# Designing a minibinder against histone H2A

The binder covers a largely helical surface of histone H2A from Nephilidae, where aliphatic and aromatic side chains lie among scattered charges. It is a 64-residue minibinder with three helices.

Target sequence: MPGKTKKKLSKYEKYLRHKNIAIDWVRNNLKEIIKGDVDHETALYMASVLDYAIAEVVEVSNEIANARHSPSGVIEVEDIKATLDLDLELHQLFETCMIIYEMWRYYDSM

Starting binder: MSASELLEPLSKHFLKAVVAVFGEDGDDPVESIRAAARAGKKPSEVVRAVREAFKDPEFTRRLV

Co-folded model of the target and the binder:
Amino acid sequence: MPGKTKKKLSKYEKYLRHKNIAIDWVRNNLKEIIKGDVDHETALYMASVLDYAIAEVVEVSNEIANARHSPSGVIEVEDIKATLDLDLELHQLFETCMIIYEMWRYYDSM
Amino acid sequence: MSASELLEPLSKHFLKAVVAVFGEDGDDPVESIRAAARAGKKPSEVVRAVREAFKDPEFTRRLV
């Protein structure tokens, strides 16, 4: 297949091209969360679940960055926030995660 | 904070939420995830379950 996009999203392309790295990253994080060993099959499945959730955020964020004529095509934090504001399903999925993340950071810093 | 730096904590907390969903029945989350994978449960079905779980404030408190 010819390349789908040359200029669409460098970070999105890097994320997809490094799936093996993403699997290792997922395994390491799962070990911390579960406080135990995590086999490859479990890590691979969870990486696919994570990829499903994140790929949509990245794709929509790239469209927003392109619409604002980003010079490099680089997604910014504002593009991700705009994505979550525009898409109710993504908003519900990730706003709650962000609220929990902020609470966790405050608790842990005590 | 860069976009990549924001995606990382989002991803970590999402993984934590998925683990919590698979452990809701008192099951070992690793064994439960493996069973779902072998049963062919689609990633979309897992994501939907996480989104539904976030509607329950008690689930949110359990992740703190």

All structures here, and all effects on binding, come from computation rather than experiment. Each mutant is made from the running best and compared with it.

## The third helix and the amino-terminal end

Q: What does Pro43→Ala do at the start of the binder's third helix?

A: Predicted affinity is about the same, so the starting design remains the running best. Proline rests against target Ser48, Val49 and Tyr52. Alanine keeps the latter two, and binder Ala36 gains contact with target Tyr45. The proline ring seems dispensable.

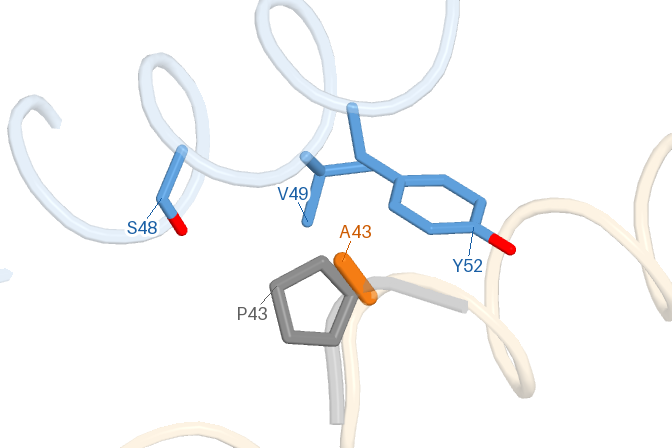
Pro43→Ala beside target Ser48, Val49 and Tyr52, with the old side chain gray, the new one orange and target residues blue. The close-ups each come from a single predicted structure, whose polar contacts are dashed; the text follows the consensus of the predictions, so the two can differ.

Q: How does Arg51→Phe fare, further along that helix?

A: The calculation is indifferent, and arginine stays. It lies against target Glu89, Gln92 and Leu93, whereas phenylalanine misses Leu93. Binder Arg48 forms a salt bridge with target Glu89, possibly compensating, while binder Pro9 loses target Tyr101.

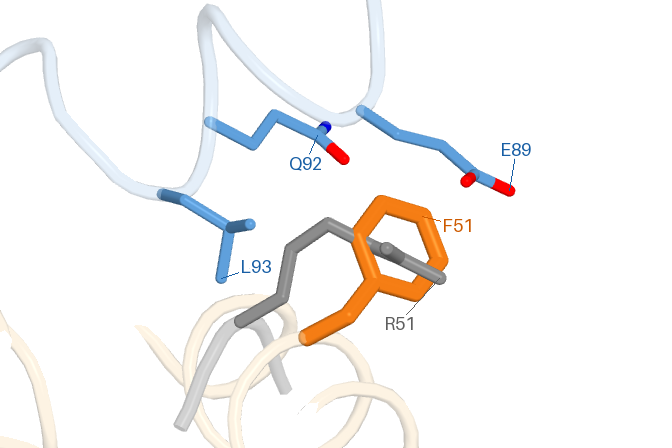
Arg51→Phe with target Glu89, Gln92 and Leu93.

Q: What about Leu6→Ala together with Val47→Leu?

A: The pair leaves predicted binding essentially unchanged and is dropped. In the first helix, Leu6 nestles against target Ile80 and Met98, while alanine only grazes that area. In the third, Leu47 adds target Ala53 to valine's contacts with Tyr52 and Leu93. A loss may offset a gain, but neither substitution is tested alone.

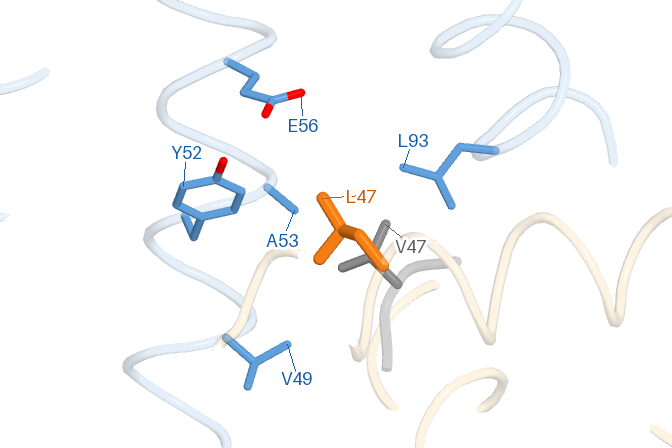
Val47→Leu among target Val49, Tyr52, Ala53, Glu56 and Leu93.

## Polar positions around the interface

Q: What follows from Arg38→Lys in the second helix?

A: The mutant is predicted to bind about as well, and is not kept. Arginine forms a salt bridge with target Glu41. Lysine retains the positive charge but finds no stable partner.

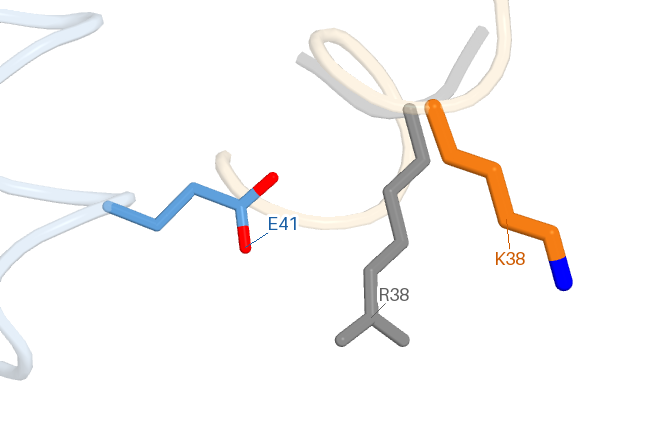
Arg38→Lys near target Glu41.

Q: And Arg38→Thr?

A: Predicted affinity again holds level, so arginine remains. Short, neutral threonine also makes no lasting target contact. Together, these mutants suggest that the bridge to target Glu41 contributes little, as is common for ion pairs exposed to water.

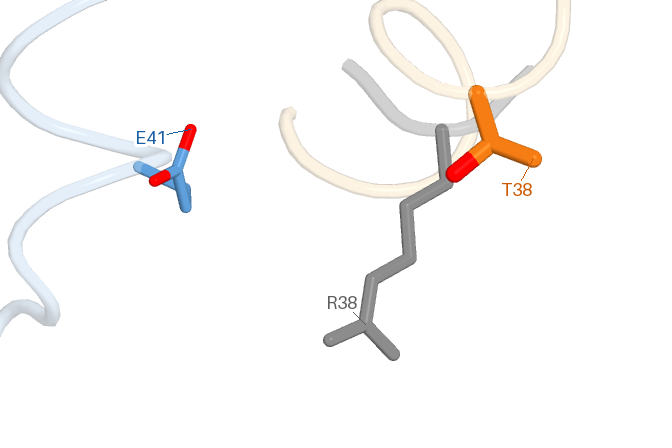
Arg38→Thr near target Glu41.

Q: Does Ser4→Asp matter, early in the first helix?

A: It makes little difference to predicted binding and is set aside. Serine only brushes target Lys11, and aspartate forms no persistent contact despite its complementary charge. Binder Leu7 picks up target Val58, without evident benefit.

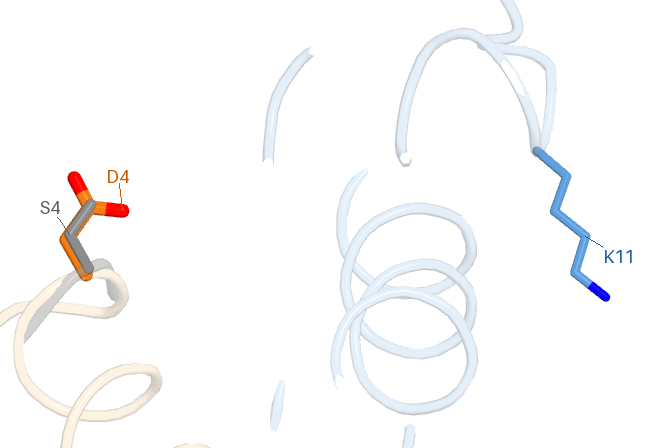
Ser4→Asp near target Lys11.

## Around target Tyr45 and Met46

Q: What happens with Val18→Ala and Lys41→Val together?

A: This mutant is predicted to bind better and becomes the running best. In the first helix, Ala18 largely withdraws from target Met46, which binder Phe22 now contacts. In the loop, Val41 preserves lysine's hydrogen bond to target Tyr45, since that bond uses the backbone. Binder Leu7 gains target Val58, and Arg38 loses its salt bridge. Repacking around the methionine may help, but neither substitution can be credited separately.

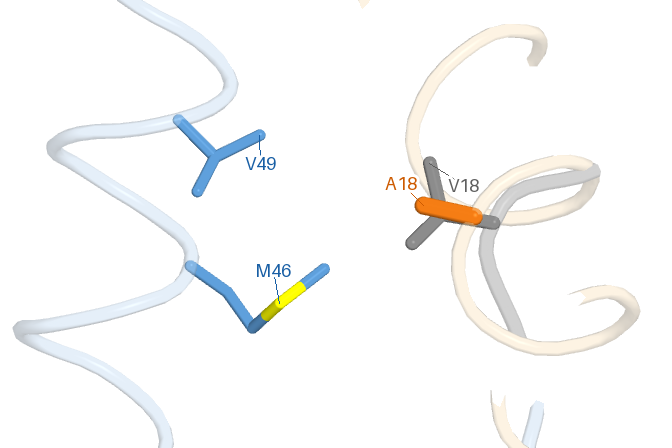
Val18→Ala beside target Met46 and Val49.

Q: How do Val41→Ala and Val50→Tyr fare as a pair?

A: They are disfavored by the calculation, and both valines stay. Ala41 retains the backbone hydrogen bond to target Tyr45. In the third helix, Val50 sits against target Leu93, whereas tyrosine loses that contact and only skims target Met46. Binder Pro9 and Leu15 gain target Cys97 and Leu30, respectively. The bulky ring may fit poorly, though the loop substitution could also be responsible.

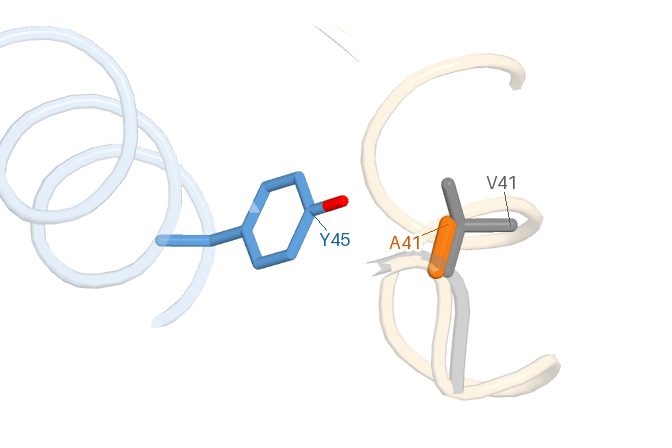
Val41→Ala by target Tyr45, with the old binder superimposed on the new pose.

Q: What is the effect of Ile33→Glu in the binder's second helix?

A: Predicted affinity is far lower, and the substitution is discarded. Isoleucine fits against target Thr42, Tyr45 and Met46. The mutant cannot be placed reliably on the target, so its contacts are unknown. A likely explanation is the cost of burying a charge in this mostly nonpolar patch.

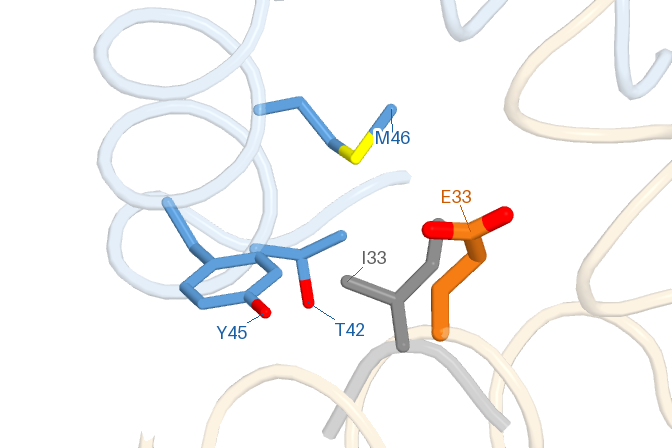
Ile33→Glu with target Thr42, Tyr45 and Met46, the mutant overlaid on the earlier design's pose.

## Around target Leu93, Phe94 and Cys97

Q: What does Pro9→Met do within the first helix?

A: It is predicted to improve binding and is carried forward. Proline scarcely reaches target Cys97, while methionine settles against both Cys97 and Tyr101. Binder Glu8 also gains a hydrogen bond to target Trp25. The longer nonpolar side chain plausibly covers more surface, and restoring a backbone NH may steady the helix.

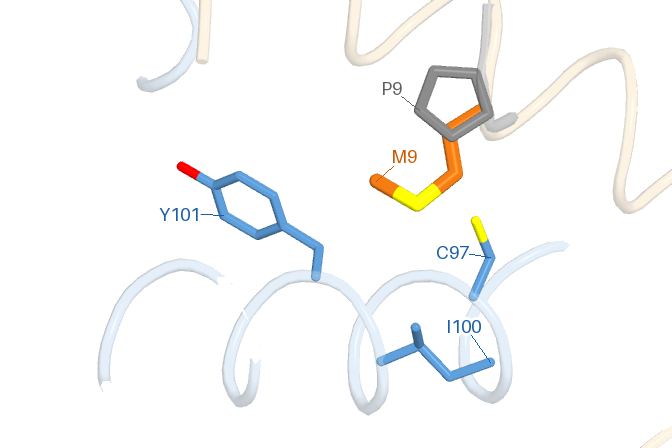
Pro9→Met with target Cys97, Ile100 and Tyr101.

Q: And Phe54→Ala, in the third helix?

A: The calculation favors it, making this mutant the running best. Alanine touches target Leu93, as phenylalanine does. Binder His13 gains target Leu93, Phe14 gains target Phe94, and Arg51 forms a salt bridge with target Glu56. Meanwhile, binder Glu8 loses its new hydrogen bond, Met9 loses target Tyr101, and Lys12 loses target Asn29. Removing the ring may let the helices seat more comfortably.

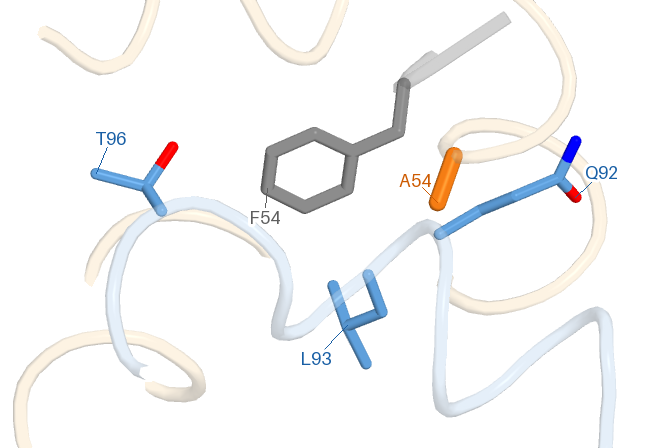
Phe54→Ala near target Gln92, Leu93 and Thr96.

Q: What comes of Leu10→Ala in the first helix?

A: The mutant is predicted to bind far worse, so leucine stays. Leucine reaches target Leu84, Phe94 and Cys97, but alanine keeps only Phe94. Binder Phe14 replaces His13 against target Leu93, and Arg51 loses its packing against target Glu89. Shortening this side chain probably leaves a hydrophobic pocket underfilled.

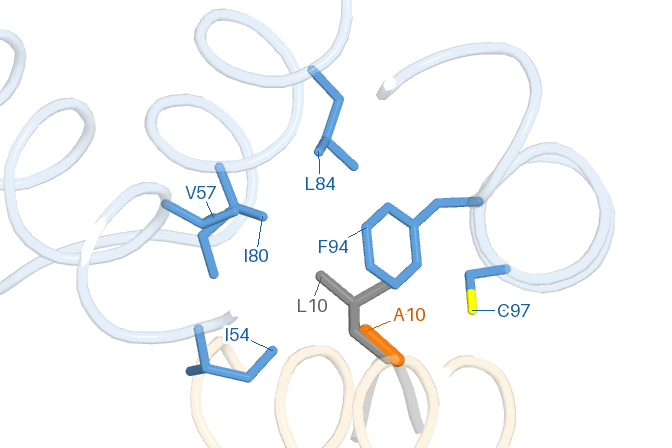
Leu10→Ala amid target Ile54, Val57, Ile80, Leu84, Phe94 and Cys97.

## The target-facing sides of the second and third helices

Q: How does Ser44→Ala compare, early in the third helix?

A: Predicted binding hardly moves, and serine is retained. Both residues lie against target Tyr52, suggesting that a small side chain suffices without a hydroxyl.

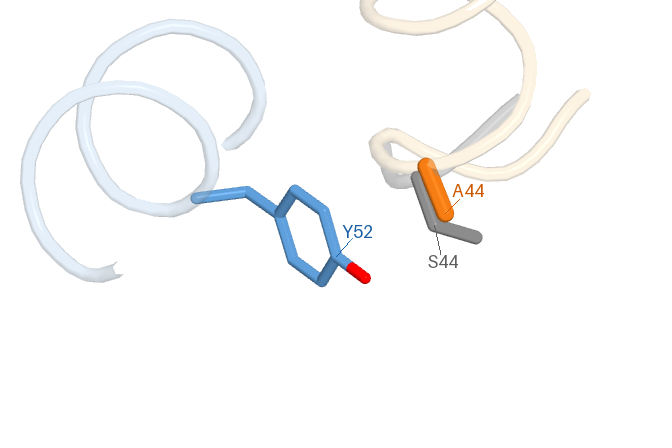
Ser44→Ala against target Tyr52.

Q: What about the binder's Val50→Leu?

A: It is neutral in the calculation and is not adopted. Although larger than valine, leucine makes only marginal contact with target Leu93. Elsewhere, binder Leu6 and Met9 gain target Tyr101, while Met9 loses target Ile100 and His13 loses target Leu93. These shifts may roughly cancel.

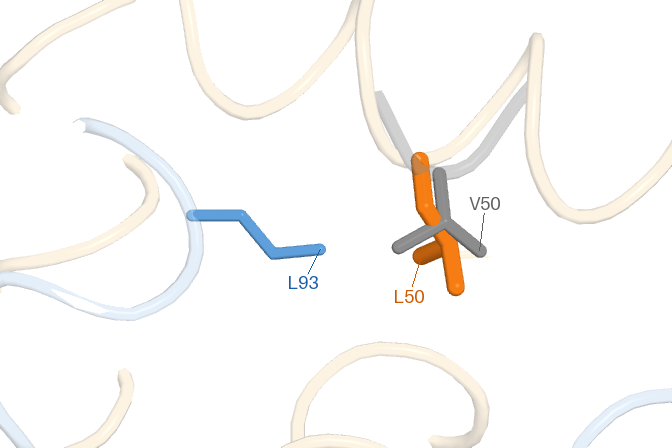
Val50→Leu beside target Leu93.

Q: What does the binder's Ile33→Leu change?

A: Predicted affinity is similar, and isoleucine stays. Leucine covers the same target residues, Thr42, Tyr45 and Met46, while binder Leu15 and Ala18 replace Phe22 against the methionine. Alongside the glutamate mutant, this suggests that nonpolar character matters more here than exact branching.

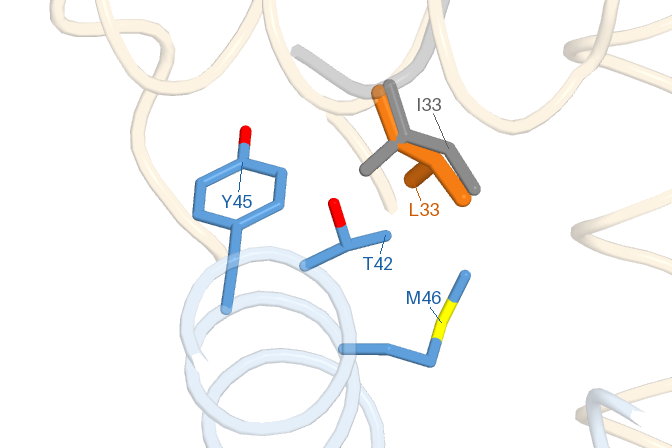
Ile33→Leu with target Thr42, Tyr45 and Met46.

Q: And Arg34→Asn, next door?

A: It is predicted to bind about equally well, leaving the running best unchanged. Arginine's salt bridge with target Asp39 gives way to a hydrogen bond from asparagine to target Thr42, and binder Lys12 regains target Asn29. One polar contact apparently can stand in for another.

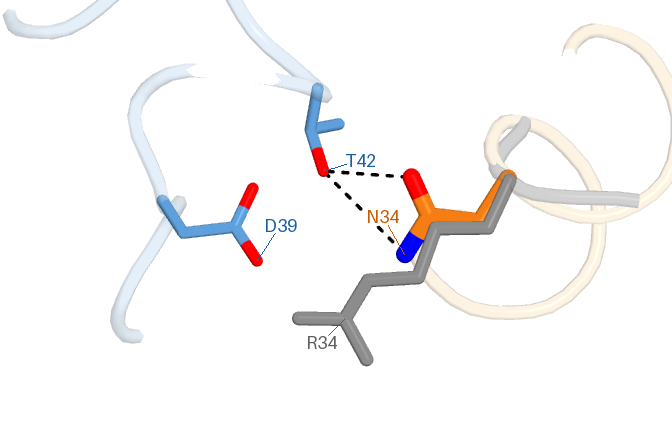
Arg34→Asn near target Asp39 and Thr42.

## The complex as a whole

The overall best design carries Pro9→Met, Val18→Ala, Lys41→Val and Phe54→Ala. It is predicted to bind far better than the starting design, with a confidently modelled interface.

Final binder: MSASELLEMLSKHFLKAAVAVFGEDGDDPVESIRAAARAGVKPSEVVRAVREAAKDPEFTRRLV

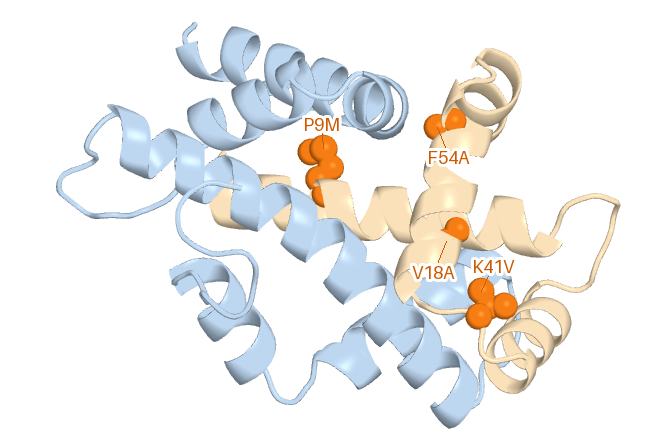
The final complex, with the target pale blue, the binder pale orange and side chains that differ from the start shown as orange spheres.

## What this target wants from a binder

The predictions favor well-fitted hydrophobic packing. The clearest anchors are binder position 10, with leucine against target Leu84, Phe94 and Cys97, and position 33, with isoleucine or leucine against target Thr42, Tyr45 and Met46. Binder Phe14 and Leu15 also cover nonpolar surface around target Leu50, though neither is varied.

Size preferences are local. The calculation favors methionine over proline at binder position 9, but alanine over phenylalanine at 54. Ala18 and Val41 are favored as a pair, with the backbone at 41 hydrogen-bonded to target Tyr45. Small residues suit 43 and 44, and valine or leucine suits 50.

Individual salt bridges from binder positions 34 and 38 appear replaceable or dispensable. The predictions argue most strongly against glutamate at 33 and trimming Leu10 to alanine, and they also disfavor combining Ala41 with Tyr50.